Researcher: The target is a DUF2199 domain-containing protein from Actinomycetes: MTLLRSADVSAADWVVRSPVPEGRLITLGPAGFAASARLRFVPDPTGPGQEEGDVEVPDDHPSDIAQVRRALHVLAPFTATPGDCWFCAWEGYSDLPLPPGPLVELPTRRYGLFRGTLDAVDTWAADLGAPGTAWPPAFVWPHDRAWCVTSDVDPHWAGIGASAAAIEALLHDTGLDVVPVRPGEVPPTYY

The starting nanobody, numbered sequentially along its chain, is: EVQLVESGGGVVQPGGSLRLSCAASGFPIRRFFLYWYRQAAGIERELIASISRKKVEKYVDSVKGRFTISRDNSENTMYLQMNSLRAEDTGLYYCTANDIFAGLRPDPENYQYWGQGTLVTVSS

The two are predicted to dock like this:
């Protein structure tokens, strides 16, 4: 199943109505998971005033979307519904065009809602008409809500909520830089 | 203390250009998602452009190709370059800054700052 733009945005109500501040919601995802982690696209800052653009990474460092794809494939066994997933596309990426239609609305972000198999993440940018873009989906969750991967434009990491077993699998994947997030922890950010 | 101050508004003929500035004091804009809004008489304030911390730009359809948002974190200032101005661009233009990461903190601070507005009038 390819990505299909959903006319009914109510499938995202559990995200929109999650009882957390918007800044936490759009970076770390909705509340209610047994465990939480961050997928670091690049290392955390080591001191004040560091800029993300100054971080040295290997020339072959994977893109944000490539890292999110890998994380989603690690998460695939931890849902009963990998054939039925939901994806949010942030309307603000001008190089990732959003087809017309209803929007999932938060105070400072609006998203198009799509439905497809988990494997749709492998062709995400091309399916939206923007091949070569590095921007991940803003939210991805399976229909059974077993986990949620969240990526906003500003953090250098994606937030992941899932079972403890799913987070453990991510922590052990040697191709990903995943760290746990403890309750109340304030993740580091670049300026 | 903490301020956003818009400048660069004025009277201009249709087809003309203006450059708006939004200077911040009391906080570094580099942590903030930045926006321009405009308000025409009798109409609710509308978002017209935004720029993320990573300089990802967004525009509403009515200004695409004519307006350019930019930020200069070292000068603590955001800009809106407005070209090919039309009568319907007349209004009060506000800048705003939103600290998305403030909501991650246990004692959330004020997340959003607004300027006072600068008037743009497009008339022949």
């Amino acid at each position: 199943m390819t990505l299909l733009r959903s006319a009914d945005v109510s499938a995202a109500d559990w995200v929109v109505r999650s009882p957390v501040p918007e800044g936490r919601l759009i970076t770390l995802g909705p509340a209610g998971f047994a465990a939480s982690a961050r997928l670091r696209f690049v290392p955390d800052p080591t001191g004040p005033g560091q800029e993300e653009g100054d971080v040295e990474v290997p020339d072959d460092h994977p893109s944000d979307i490539a890292q999110v794809r890998r994380a989603l494939h690690v998460l695939a066994p931890f849902t009963a519904t990998p054939g039925d997933c939901w994806f949010c596309a942030w309307e603000g990426y001008s190089d990732l065009p959003l087809p017309p239609g209803p929007l999932v609305e938060l105070p400072t972000r609006r998203y198009g809602l799509f439905r497809g198999t988990l494997d749709a993440v492998d062709t995400w940018a091309a399916d939206l008409g923007a091949p070569g873009t590095a921007w991940p989906p803003a939210f991805v969750w399976p229909h059974d809500r077993a986990w949620c991967v969240t990526s906003d434009v500003d953090p250098h990491w994606a937030g992941i909520g899932a079972s403890a077993a799913a987070i453990e699998a991510l922590l052990h994947d040697t191709g990903l830089d995943v760290v746990p997030v403890r309750p109340g922890e304030v993740p580091p950010t670049y300026y | 203390e903490v301020q956003l101050v818009e400048s660069g508004g004025g009277v201009v003929q249709p087809g003309g250009s203006l450059r708006l500035s939004c200077a911040a004091s009391g906080f570094p804009i580099r942590r903030f998602f930045l926006y321009w809004y405009r308000q025409a008489a009798g109409i609710e304030r509308e978002l017209i452009a935004s720029i993320s911390r990573k300089k990802v730009e967004k525009y509403v359809d009515s200004v695409k190709g004519r307006f350019t948002i930019s930020r200069d974190n070292s000068e603590n200032t955001m800009y809106l370059q407005m070209n090919s101005l039309r009568a319907e661009d007349t209004g009060l233009y506000y800048c705003t800054a939103n600290d998305i990461f403030a909501g991650l903190r246990p004692d959330p601070e004020n997340y959003q700052y607004w300027g006072q507005g600068t008037l743009v009038t497009v008339s022949s």

Modeller: Every structure and every gain or loss in binding here is computed, and none is confirmed by measurement.

Researcher: The first step is Y35→F in CDR1 and R53→K in CDR2. Binder Y35 grazes target T108 and R109, while binder R53 hydrogen-bonds to target D154 and Y190. What happens?

Modeller: The pair is predicted to be harmless, but no better, so the start remains the incumbent. F35 rests on target T108. K53 keeps its backbone bond to target D154 and exchanges the Y190 bond for contact with Y191, perhaps an even trade.

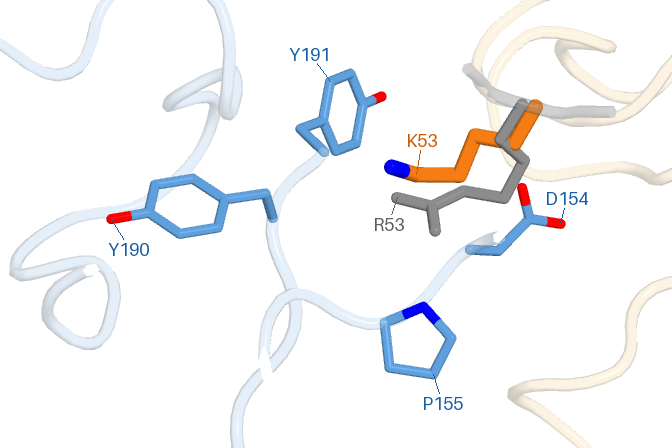
R53→K, old side chain gray and new orange, with target D154, Y190 and Y191 in blue. These views use one predicted model apiece and draw its polar contacts as dashes; only those that persist from model to model count as bonds in the text.

Researcher: What about K54→H, with L104→K and R105→Q in CDR3? K54 forms a salt bridge with target E52, L104 lies against target R24 and L28, and R105 meets target V186.

Modeller: That scores below the incumbent, and its placement is uncertain. Mostly neutral histidine may forfeit the salt bridge, and lysine may suit leucine's hydrophobic contact poorly.

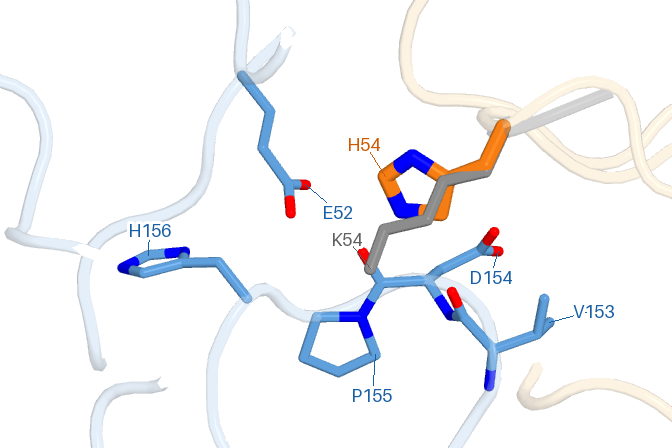
K54→H, overlaid on the earlier pose, with target E52, V153 and P155.

Researcher: And E57→N, F101→P and G103→M? F101 sits against target D154, P155 and T189. E57 only brushes target G92, as G103 does target P21 and R24.

Modeller: Together they are predicted to be harmful. No reliable arrangement emerges, so loss of the aromatic ring is only a suspected cause.

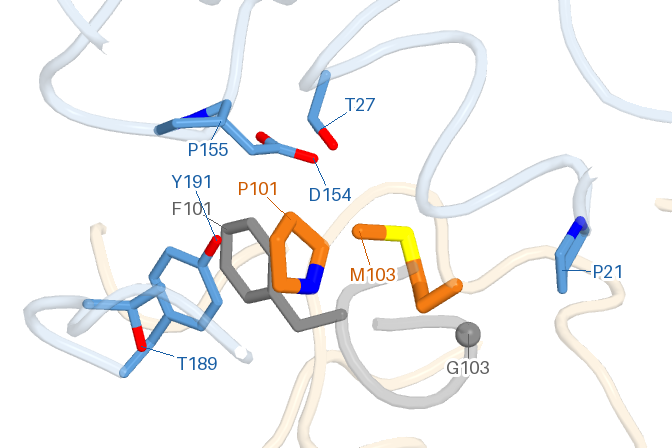
F101→P and G103→M with target P21, D154, P155 and T189.

Researcher: Take V56→M, N98→T and F101→G. V56 nestles among target W90, Y93, W135 and V153, N98 skims target T108, and F101 has the same partners as before.

Modeller: This variant scores below the incumbent, with no trustworthy contacts to inspect. Removing F101 is again a plausible cost, though the longer methionine could also crowd its site.

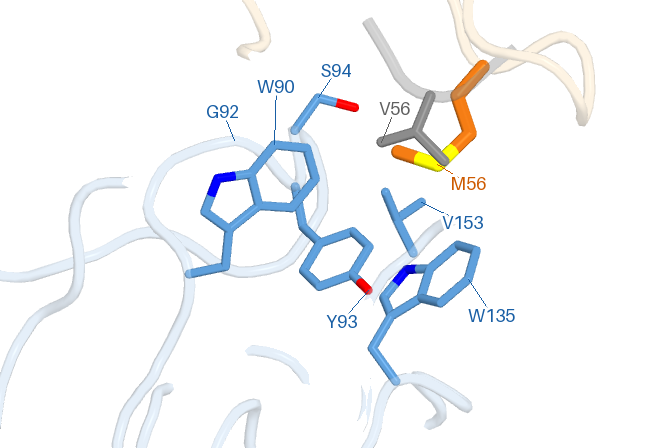
V56→M with target W90, Y93, W135 and V153.

Researcher: How do R53→I and K58→Y fare? R53 bonds to target D154 and Y190. K58 touches target G92 and pairs with target E91, but lies near the target's positive R110.

Modeller: They score above the start and become the incumbent. I53 retains the backbone bond to target D154 and contacts Y191, while Y58 still covers target E91 and G92. Relief of charge repulsion may outweigh the lost salt bridge, although neither change is tested alone.

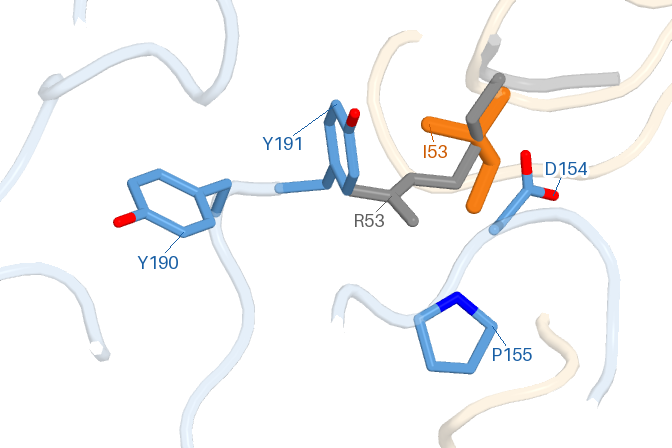
R53→I with target D154, Y190 and Y191.

Researcher: Next come R30→K, I53→F and V56→I. R30 leans on target Y191, I53 on target D154 and Y191, and V56 on target Y93, W135 and V153.

Modeller: The combination is predicted to be harmful. F53 keeps the same partners, but K30 hardly reaches target Y191 and I56 retains only target V153. Binder F33, S52 and K54 also lose contacts, suggesting that added bulk displaces CDR2.

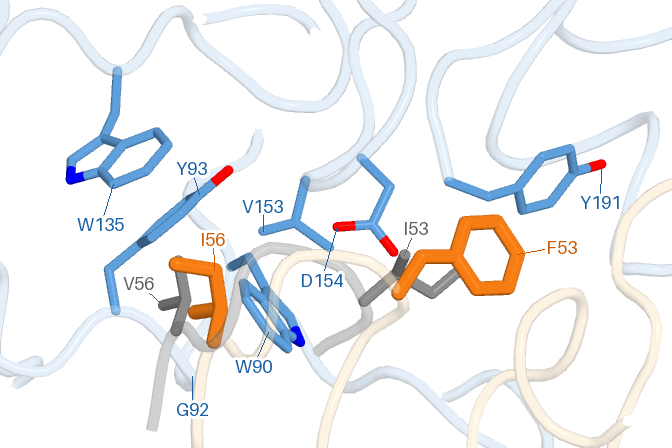
V56→I and I53→F with target Y93, W135, V153 and D154.

Researcher: What of S52→T, F101→R and L104→I? S52 touches target V153 and hydrogen-bonds to D154. F101 meets target P155 and T189, and L104 meets target R24, L28 and P187.

Modeller: They score far below the incumbent, and the binder cannot be placed reliably. Arginine may bring charge where a ring fits, and branching near the backbone could hinder the other two positions.

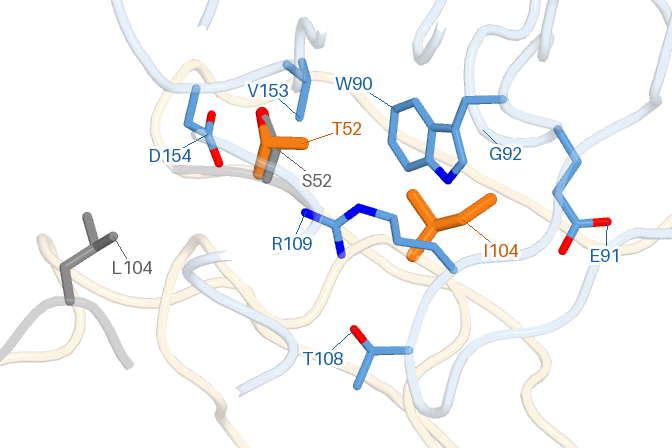
L104→I and S52→T, overlaid on the earlier pose, with target W90, R109, V153 and D154.

Researcher: Suppose instead S52→Y, G103→K and L104→K. S52 and L104 have those same contacts, and G103 just reaches target P21 and R24.

Modeller: That is predicted to be very harmful. The complex is too uncertain to read, but tyrosine may overfill serine's space, and the lysines may repel target R24.

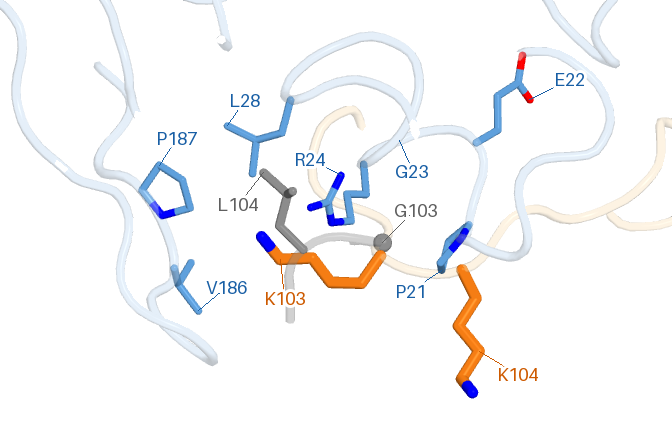
L104→K and G103→K, overlaid on the earlier pose, with target P21, R24 and L28.

Researcher: How about K54→R, G103→F and Y111→P? K54 engages target E52, D154, P155 and Y191. G103 still grazes target P21 and R24, and Y111 has no stable partner.

Modeller: The result scores below the incumbent. R54 preserves the salt bridge but lets go of target P155 and Y191. F103 settles on target G23 and R24 while binder L104 leaves target R24 and L28, so the ring may displace its neighbour.

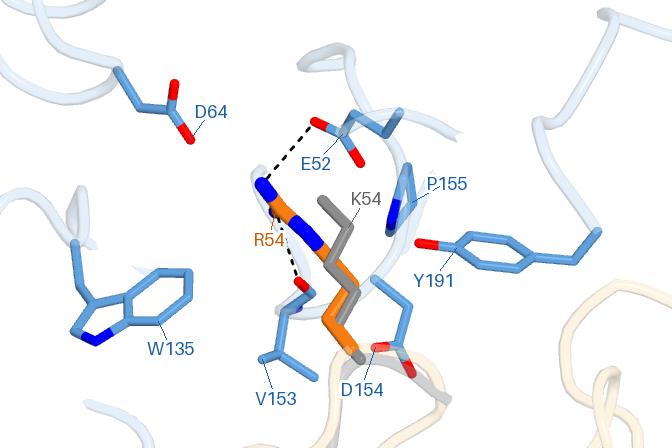
K54→R with target E52, V153, D154 and P155.

Researcher: And F33→W with R105→P? F33 contacts target W90, R109 and V153, while R105 now only brushes target V186.

Modeller: This step is predicted to be harmful. W33 hydrogen-bonds to target D154 but gives up the old packing, and P105 makes no lasting contact. Binder S52, K54 and V56 each lose a contact, despite some gains, so tryptophan may be too large beside CDR2.

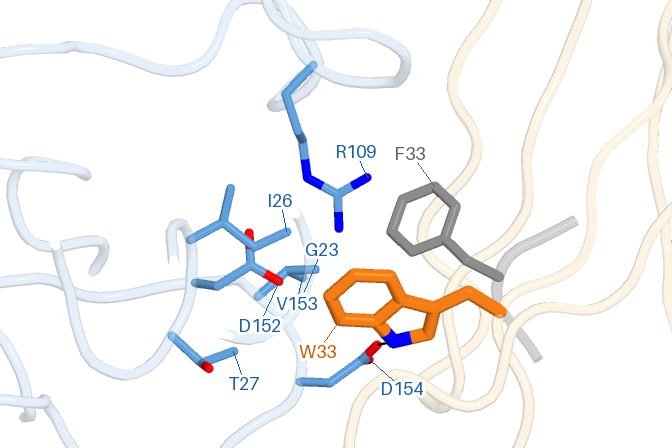
F33→W with target R109, V153 and D154.

Researcher: Consider F33→I, G103→A and N110→D. F33 has that same packing, G103 skims target P21 and R24, and N110 has no persistent contact.

Modeller: These are predicted to be helpful and are carried forward. I33 only grazes target R109 and D154, while A103 rests on target P21 and G23. Binder Y35 and Y58 gain hydrogen bonds to target T108 and R110, respectively. A smaller residue at 33 may let them approach, and alanine may fill a shallow space.

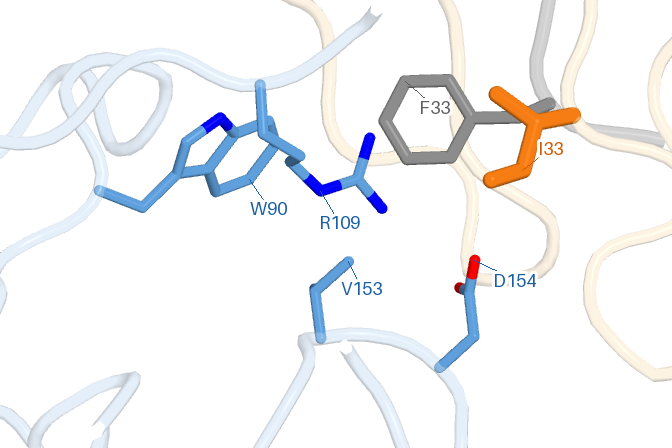
F33→I with target W90, R109, V153 and D154.

Researcher: What follows from N98→Y, R105→D and P108→A? Only R105 has a steady partner, target V186.

Modeller: The variant scores above the incumbent and replaces it. Y98 lies against target G23 and hydrogen-bonds to its backbone, D105 stays on target V186, and A108 remains free. Binder I100 gains target I26 and T27, and binder R31 bonds to target T189. Tyrosine's reach may help seat CDR3 against that helix around target G23.

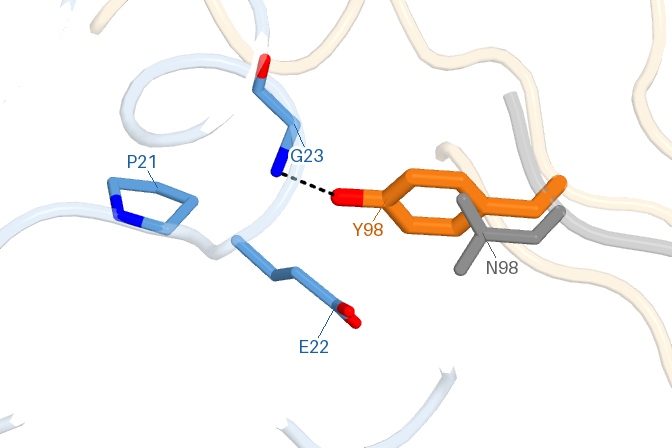
N98→Y with target P21, E22 and G23.

Researcher: Now R30→D, V56→W and Y98→R. R30 bonds to the backbone of target Y191, V56 touches target W90 and V153, and Y98 holds target G23.

Modeller: That scores far below the incumbent. W56 adds target Y93 and W135, and R98 pairs with target E22 and bonds to T108. However, D30 nearly loses target Y191, the bond to target G23 disappears, and binder I100 leaves the helix. The new contacts apparently cannot repay those losses.

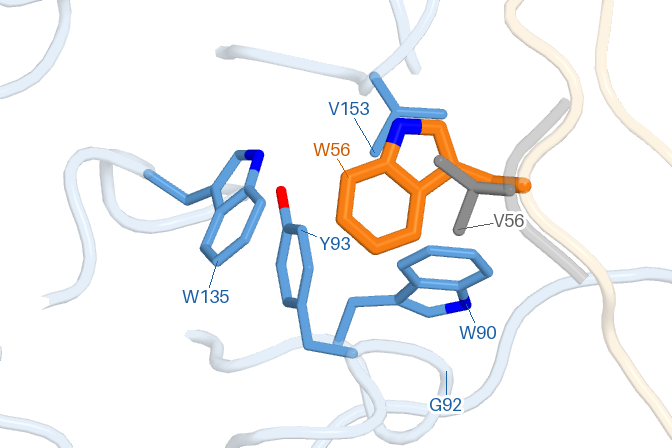
V56→W with target W90, Y93, W135 and V153.

Researcher: What about R31→L, Y58→F and Y111→R? R31 bonds to target T189 and touches Y191, Y58 bonds to target E91 and R110, and Y111 now rests on target P21.

Modeller: They are predicted to be harmful. L31 and F58 keep their packing but lack the groups that made those hydrogen bonds, and R111 leaves target P21. Any of these losses could contribute.

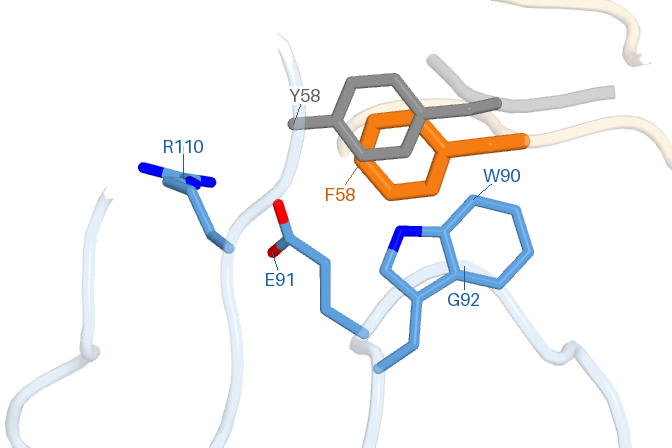
Y58→F with target E91, G92 and R110.

Researcher: And E57→T, D99→E and Q112→E? E57 lightly touches target G92, and the others have no consistent contact.

Modeller: This scores above the incumbent and is kept. T57 still only brushes target G92, and neither glutamate finds a steady partner. Binder F101 gains target D154, while binder Y58 loses its bond to target R110. These contacts do not explain the improvement.

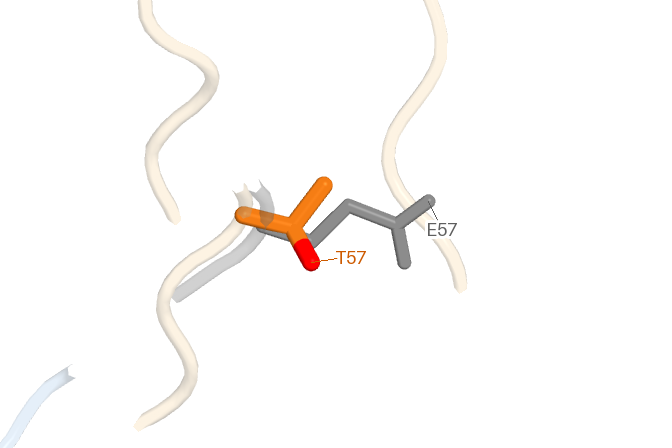
E57→T, with no target residue near enough to draw.

Researcher: Which design is best overall?

Modeller: The one carrying F33→I, R53→I, E57→T, K58→Y, N98→Y, D99→E, G103→A, R105→D, P108→A, N110→D and Q112→E. It scores far above the start, with a confidently predicted interface.

Its sequence is: EVQLVESGGGVVQPGGSLRLSCAASGFPIRRFILYWYRQAAGIERELIASISIKKVTYYVDSVKGRFTISRDNSENTMYLQMNSLRAEDTGLYYCTAYEIFAALDPDAEDYEYWGQGTLVTVSS

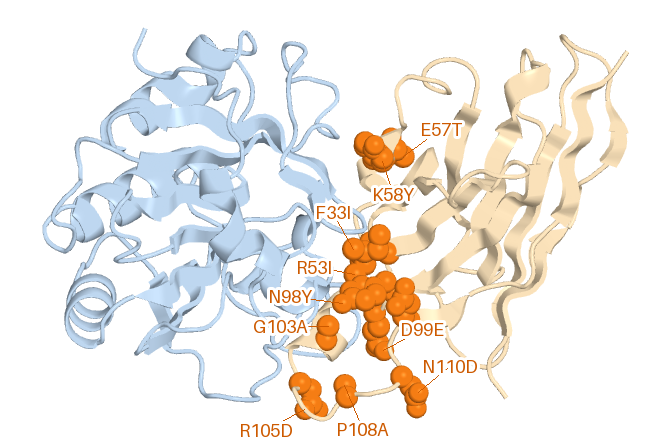
The final complex, target pale blue and binder pale orange, with side chains that differ from the start as orange spheres.

Researcher: What does this target want from a binder?

Modeller: The changes come in groups, so individual preferences are inferred. In CDR2, the predictions favor small, polar S52 and the backbone of I53 bonding to target D154, with K54 pairing with target E52. They favor compact V56 against target W90, W135 and V153, and Y58 offering its hydroxyl to target E91.

In CDR3, they favor Y98, hydrophobic I100 and small A103 along the target helix from G23 to T27, aromatic F101 against target P155, W157 and T189, and nonpolar L104 against target L28 and P187. Binder R31 on target Y191, Y35 on target T108 and Y111 on target P21 complete the interface.

They disfavor extra bulk at binder positions 33, 52 and 56, anything large at 103, removal of the ring at 101, lysine at 104 near target R24, and trading hydrogen bonds at 31 and 58 for packing alone.